# Mutational analysis of a minibinder against a helix-turn-helix regulator

The target was a helix-turn-helix transcriptional regulator from Actinomycetota.

Target sequence: MPTDSLGTAIRAARAAHGLSLQQVAERAGCSPGYVHKLEMDRVRTPSPRVLAGLAEALGLPYDQLMGAAGYEPLATAPTPPAMPGAIKRYSNAHIVKLLEEVQRELAAIRELLATTIRVQ

Starting binder sequence: NPNLSPGERAALEDAENLMRILELIRDLRKEHKIVFKEFMKIASKDDQKEMKEIREQMSDALDEKDYALYVFHFARMLRLLYKVLAQ

Backbone model:
């Protein structure tokens, strides 16, 4: 199978580390019930905060867990969904990078104005 | 705390990222006022109308706390700014 589900990856890594649901949950900053639901693929919109904690606690790549949860890759520029009701997910860290990019682009436009048209 | 668990550290990072998002949006709203004023002096009526629509969509995205959509419309605004101010 080319890829495991989010839940399968989490369960396999937890088992490999010999950790209980309680121990993983404490490290990830969530309830054991939430970890259980993640392992069963029963969480529709997995929390990026918890996925980051799981990645660190279980030695899994963060971008692997985010991709398995359906989050857009960090290199992808945001676009509206192709149709109403479709879901595109972006983490807070991804949004920070995008905002910093548009900030740099706006700064470039302000520089252009400063060299061609004086602002009073 | 130097002894934070990985989960506690991740929660702090996510909160820091949200604070950073809000800070960036605040700064961007201040920074574009000058550029917007110059745009409105020289833009065609059609381009002015498009700019107003984009800014309404940006405001709506913020009201919904949809920061990815806000960035999308901001990029549309930048393209329109380049179209008018860089030519």
């Amino acid at each position: 199978m080319p890829t495991d589900s989010l839940g399968t990856a989490i369960r396999a890594a937890r088992a490999a580390h010999g950790l209980s649901l309680q121990q993983v949950a404490e490290r990830a900053g969530c309830s054991p019930g939430y970890v259980h639901k993640l392992e069963m693929d029963r969480v529709r919109t997995p929390s990026p905060r918890v996925l980051a904690g799981l990645a660190e606690a279980l030695g899994l790549p963060y971008d692997q867990l985010m991709g398995a949860a359906g989050y857009e890759p960090l290199a992808t520029a945001p676009t509206p969904p192709a149709m109403p009701g479709a879901i595109k997910r972006y983490s807070n860290a991804h949004i920070v990078k995008l905002l910093e990019e548009v900030q740099r682009e706006l700064a470039a436009i302000r520089e252009l104005l400063a060299t061609t048209i004086r602002v009073q | 705390n130097p002894n934070l668990s990985p989960g506690e550290r991740a929660a702090l990072e996510d909160a820091e990222n949200l604070m950073r998002i809000l800070e960036l949006i605040r700064d961007l709203r201040k920074e574009h006022k000058i550029v917007f004023k110059e745009f409105m002096k020289i833009a065609s009526k059609d381009d002015q109308k498009e700019m107003k629509e984009i800014r309404e969509q940006m405001s709506d995205a913020l009201d919904e706390k949809d920061y990815a959509l806000y960035v999308f419309h901001f990029a549309r605004m930048l393209r329109l700014l380049y179209k008018v101010l860089a030519q």

All structures and binding effects described here were predicted by computation, and none was measured.

## 1. L18F

L18F was predicted to be neutral for binding. In binder helix 1, leucine and phenylalanine alike only grazed target N92, so the ring apparently found no additional surface to cover. The starting sequence remained the working design.

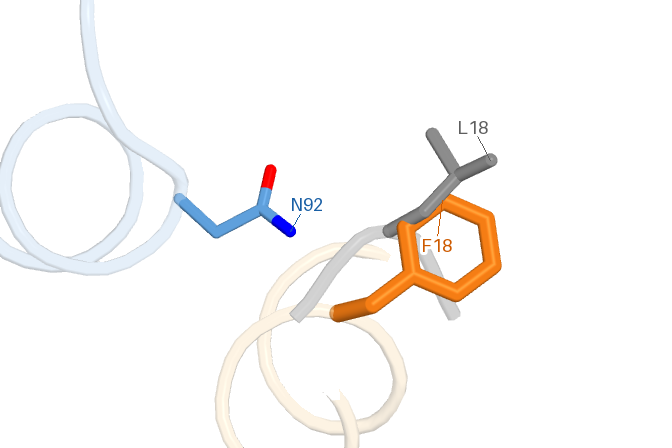
L18F near target N92, with the old side chain in gray, the new one in orange and the target in blue. Here and below, any dashes link polar atoms that lie close in one sampled model; the discussion ignores those that don't recur across predictions.

## 2. I21Q

Following I21Q, the binder was predicted to bind far more weakly. In helix 1, I21 had rested against target N92, I95, V96 and L99. Glutamine hydrogen-bonded to N92 but lost V96, and the bond probably could not repay the cost of burying an amide beside I95 and L99. Isoleucine was retained.

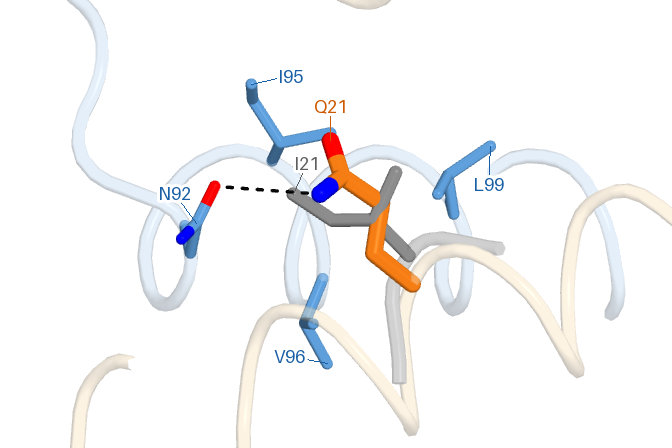
I21Q with target N92, I95, V96 and L99.

## 3. L85K

The L85K candidate was expected to bind less avidly than the working design. Near the end of helix 3, lysine exchanged leucine's contact with target L113 for packing on L112 and a hydrogen bond to T116. The binder shifted, and its E38 also left L113. Uncovering that leucine may have outweighed the new contacts, and the mutation was dropped.

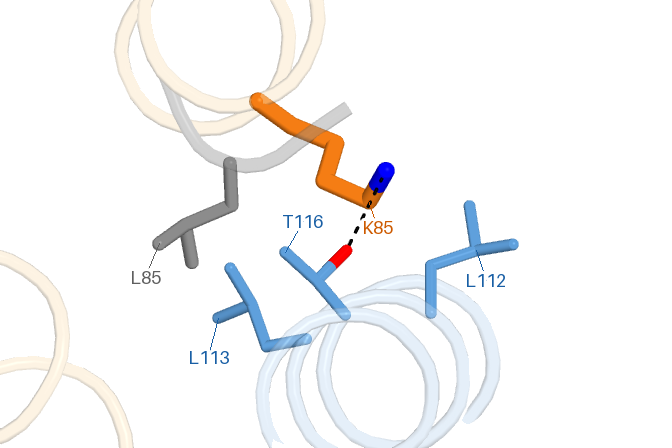
L85K with target L112, L113 and T116.

## 4. N17E

For N17E, the computed verdict was an impaired binder. In helix 1, N17 had touched target N92, A93 and V96; glutamate lost V96 in a shifted pose. Reduced packing, or the cost of partly burying a charge, could account for the decline. Asparagine stayed.

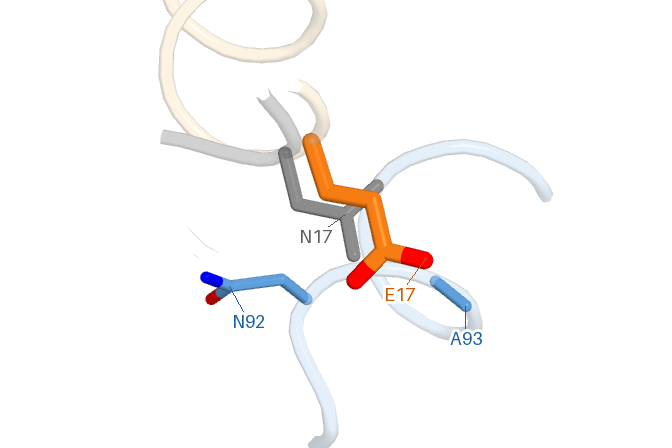
N17E with target N92 and A93.

## 5. Y70L+L81F

The modelled effect of Y70L+L81F on binding was neutral. In helix 3, position 70 gave up target L99, while F81 kept target I109 and added L106. Gains and losses may have cancelled, although neither mutation was tested alone. The pair was not adopted.

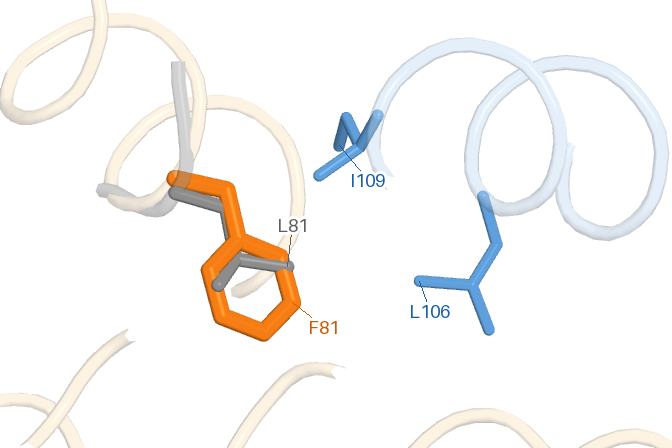
L81F with target L106 and I109.

## 6. F74Q

After F74Q, predicted binding was about as strong as before. This helix 3 position kept target V102 but released L106. As the pose shifted, binder E31 reached L106 and formed a salt bridge with target R110, possibly compensating for the missing ring. The working design was unchanged.

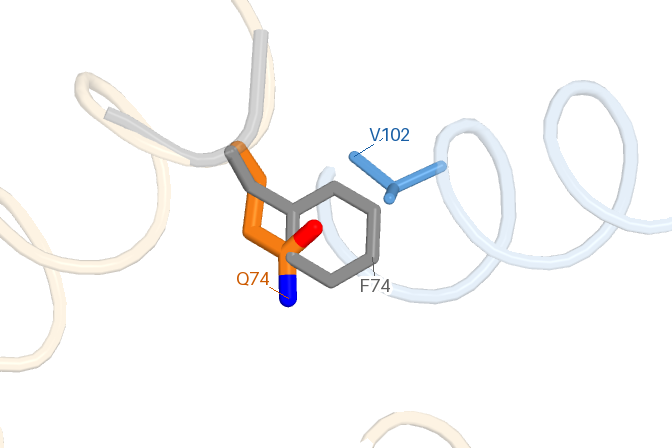
F74Q with target V102.

## 7. N17S+E31D

The N17S+E31D candidate was expected to bind about as well as the working design. In helix 1, the smaller S17 retained target N92 but lost A93 and V96. D31 packed against target L106 and paired with R110, both of which E31 had only brushed. These changes may have offset each other, and neither was kept.

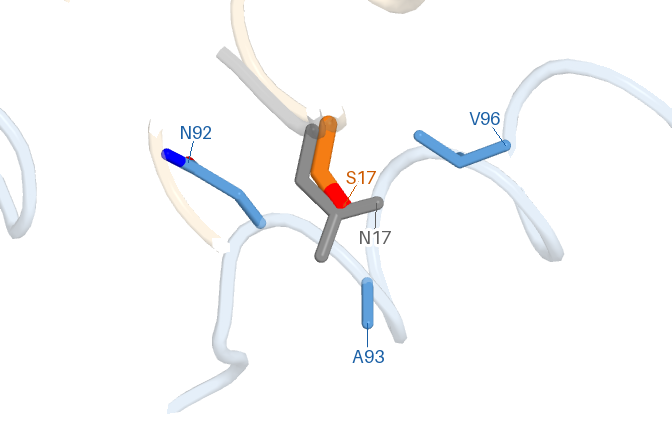
N17S with target N92, A93 and V96.

## 8. A86I

A86I yielded a predicted equivalent binder. Isoleucine turned a glancing contact with target L112 into steady packing, and the pose shifted. At the tip of helix 3, that extra hydrophobic surface may have been too peripheral to matter. Alanine was retained.

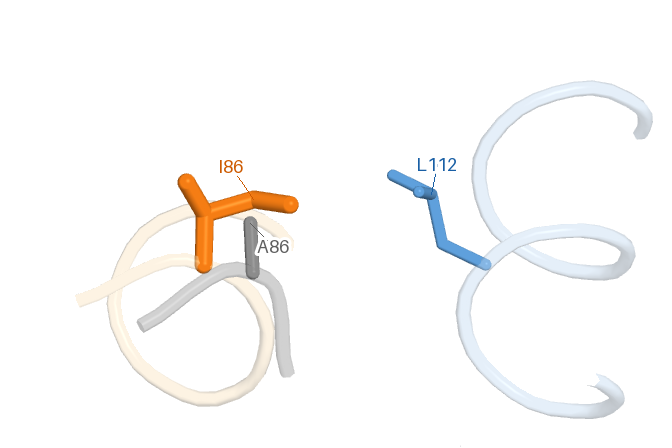
A86I with target L112.

## 9. L24N+A68I

L24N+A68I was computed to be strongly detrimental to binding. In helix 1, L24 had covered target V96, L99 and E100, whereas asparagine reached only L99. In helix 3, I68 pressed against target Y90 and I95, which alanine had scarcely touched, and the binder moved. Lost packing at 24, crowding at 68 or both could have been responsible. The pair was discarded.

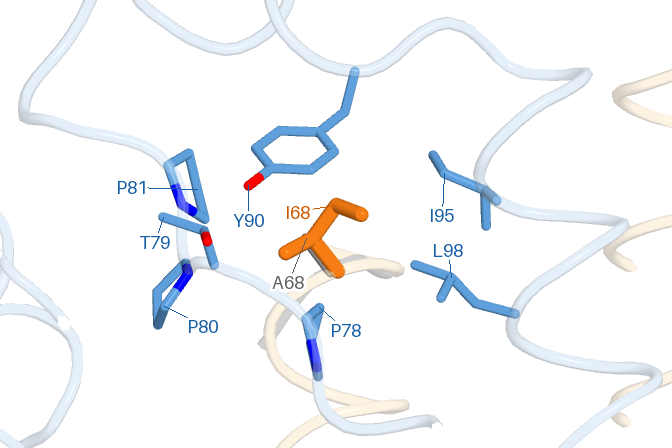
A68I with target residues including P78, Y90, I95 and L98.

## 10. P6M+V35K

Following P6M+V35K, predicted binding was far weaker. In helix 1, P6 had contacted target E56, and V35 had sat among target L106, I109, R110 and L113. The candidate could not be placed reliably, so its contacts were unknown. Lysine would plausibly be unfavorable among hydrophobic residues and beside an arginine, but P6M could also have contributed. Neither was carried forward.

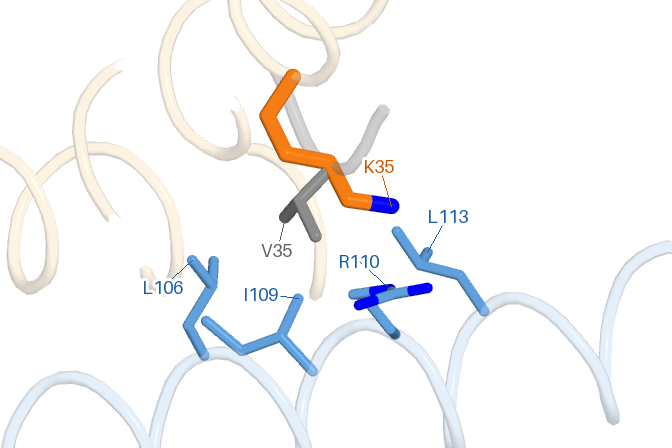
V35K with target L106, I109, R110 and L113.

## 11. V35M+A68M

The V35M+A68M candidate was predicted to bind less avidly than the working design. In a shifted pose, M35 kept target L106, I109 and R110 but lost L113, while M68 packed against target P78, Y90 and L98. Either longer side chain may have displaced the binder from a closer fit. Both mutations were set aside.

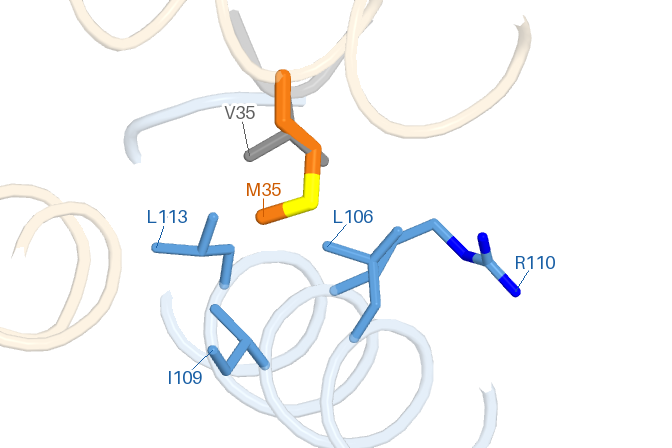
V35M with target L106, I109, R110 and L113.

## 12. E64A+K65Y

For E64A+K65Y, the prediction was an improved binder. Neither original residue, at the end of helix 2 and in the following loop, had made a stable target contact. A64 now packed against target Y34, Y65 lay across target G29, C30 and S31, and both made backbone hydrogen bonds with target R49. The pose shifted, bringing binder E53 and Q57 onto target R44. Engaging this second surface probably explained the gain, which could not be assigned to either mutation alone. The candidate became the working design.

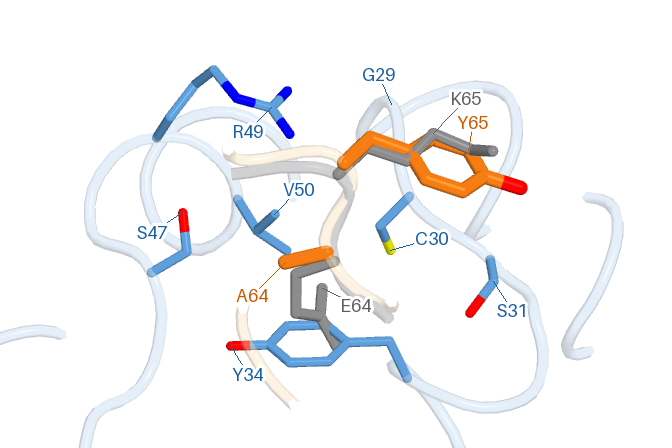
E64A+K65Y with target G29, C30, S31, Y34, S47, R49 and V50.

## 13. F39M

F39M had a neutral predicted effect on binding. In helix 1, methionine reached target L113, whereas phenylalanine had had no consistent partner. Binder Q57 meanwhile lost its packing on target R44, perhaps offsetting the gain. The mutation was not adopted.

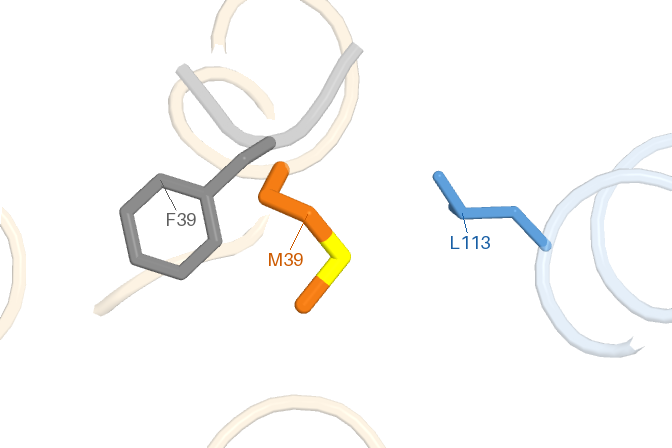
F39M with target L113.

## 14. L24H

With L24H, the binder was modelled to bind about as strongly as before. Histidine kept target L99 and traded packing on V96 and E100 for a hydrogen bond to Q103. Position 24 thus tolerated a polar residue, possibly because this one found a partner, so polarity alone seemed unlikely to explain candidate 9. Leucine stayed.

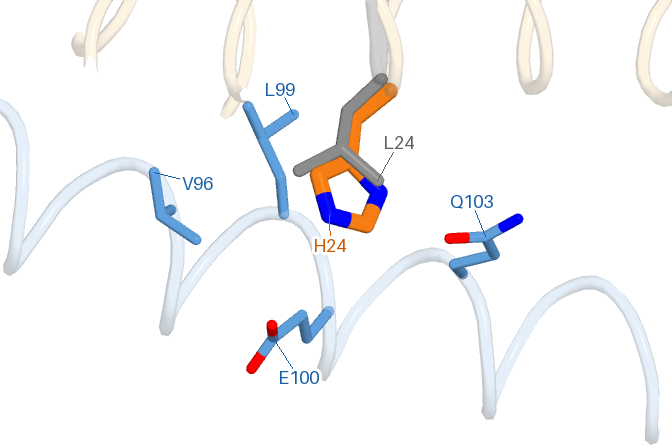
L24H with target V96, L99, E100 and Q103.

## 15. E38G

The E38G candidate was expected to bind about as well as the working design. In helix 1, glutamate had only skimmed target I117, and glycine lay just within reach of L113 and I117. The side chain apparently contributed little, although new packing of binder I42 on L113 may have masked a loss. E38 was retained.

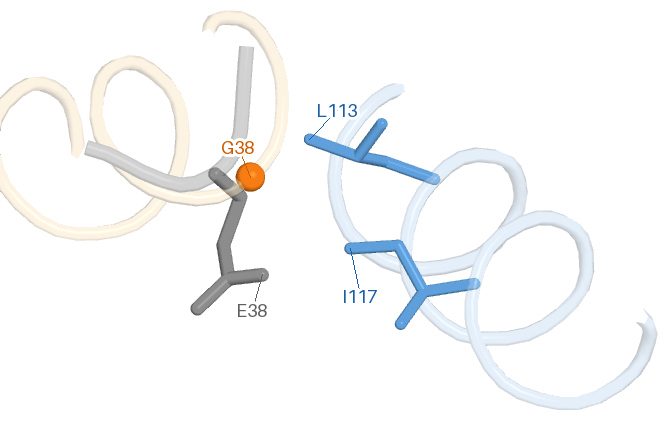
E38G with target L113 and I117.

## 16. A64Q+L78W

A64Q+L78W produced a binder predicted to be impaired. Q64 preserved the contacts with target Y34 and R49 and added V50. In helix 3, W78 left target V102, E105 and L106 for I109, while binder I21 and I25 both lost target L99. The bulky indole may have disturbed packing along the target helix, but its effect was not isolated. The pair was rejected.

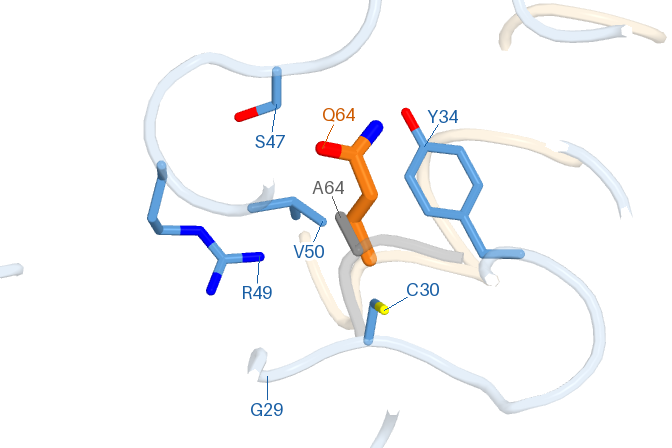
A64Q with target residues including Y34, R49 and V50.

## 17. V71I+H73M

V71I+H73M was predicted to be beneficial for binding. In helix 3, I71 kept target L98 and L99 and extended to I95, which binder Y67 relinquished. M73 rested on target T45, as histidine had. Fuller hydrophobic packing at 71 or a more adaptable, less polar side chain at 73 could have helped. Both mutations entered the working design.

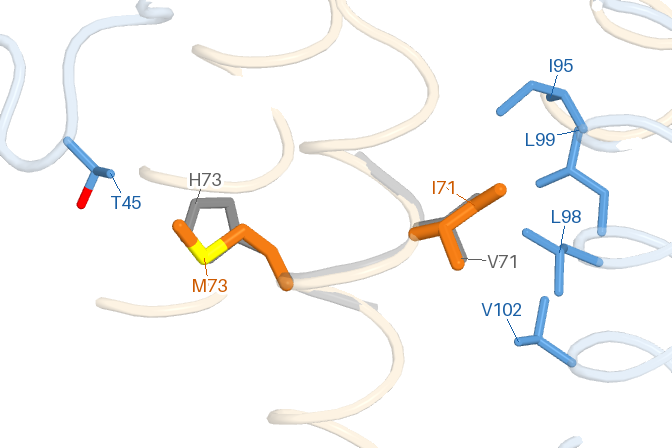
V71I+H73M with target T45, I95, L98, L99 and V102.

## 18. Q57D

Following Q57D, the binder was predicted to bind more strongly. In helix 2, glutamine had packed against target R44 and hydrogen-bonded to T45. Aspartate gave up that bond but formed a salt bridge with R44. Binder E56 also paired with R44, while binder E53 switched from a salt bridge to a backbone hydrogen bond with it. Better charge complementarity around this arginine was the likely cause, and the mutation was kept.

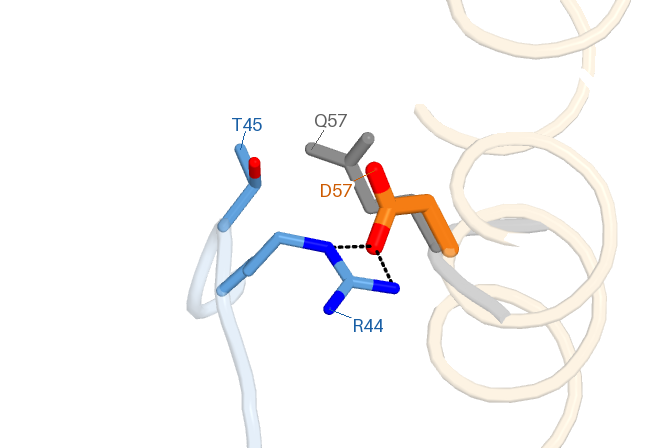
Q57D with target R44 and T45.

## Final design and target preferences

The best design carried Q57D+E64A+K65Y+V71I+H73M. It was predicted to bind far better than the starting binder, through a confidently modelled interface.

Final binder sequence: NPNLSPGERAALEDAENLMRILELIRDLRKEHKIVFKEFMKIASKDDQKEMKEIREDMSDALDAYDYALYIFMFARMLRLLYKVLAQ

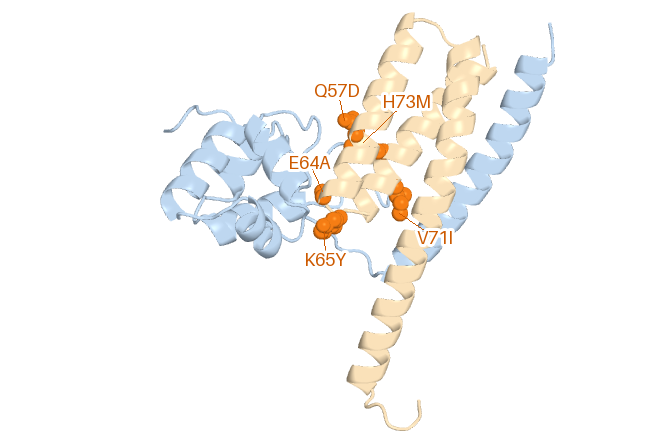
The final complex, with the target in pale blue, the binder in pale orange and side chains that differ from the start as orange spheres.

The predictions favored close hydrophobic packing along the target helix from N92 to I117, supplied by medium-sized aliphatic residues at binder positions 21, 35, 71, 78 and 85. Single mutations supported I21 and L85 directly, along with asparagine over glutamate at 17; the evidence for V35, I71 and L78 came from pairs.

They also favored engaging the target surface from G29 to V50, with binder A64 against Y34, an aromatic residue at 65 over the G29–S31 loop, methionine at 73 against T45, and acidic residues, notably D57, around R44.

The substitutions to avoid were glutamine at 21, glutamate at 17 and lysine at 85. Paired mutations suggested caution with lysine or methionine at 35, asparagine at 24 and added bulk at 68 or 78. Polar replacements were tolerated at 24 and 74 when other contacts formed, whereas extra packing at 39 or 86 brought no predicted gain.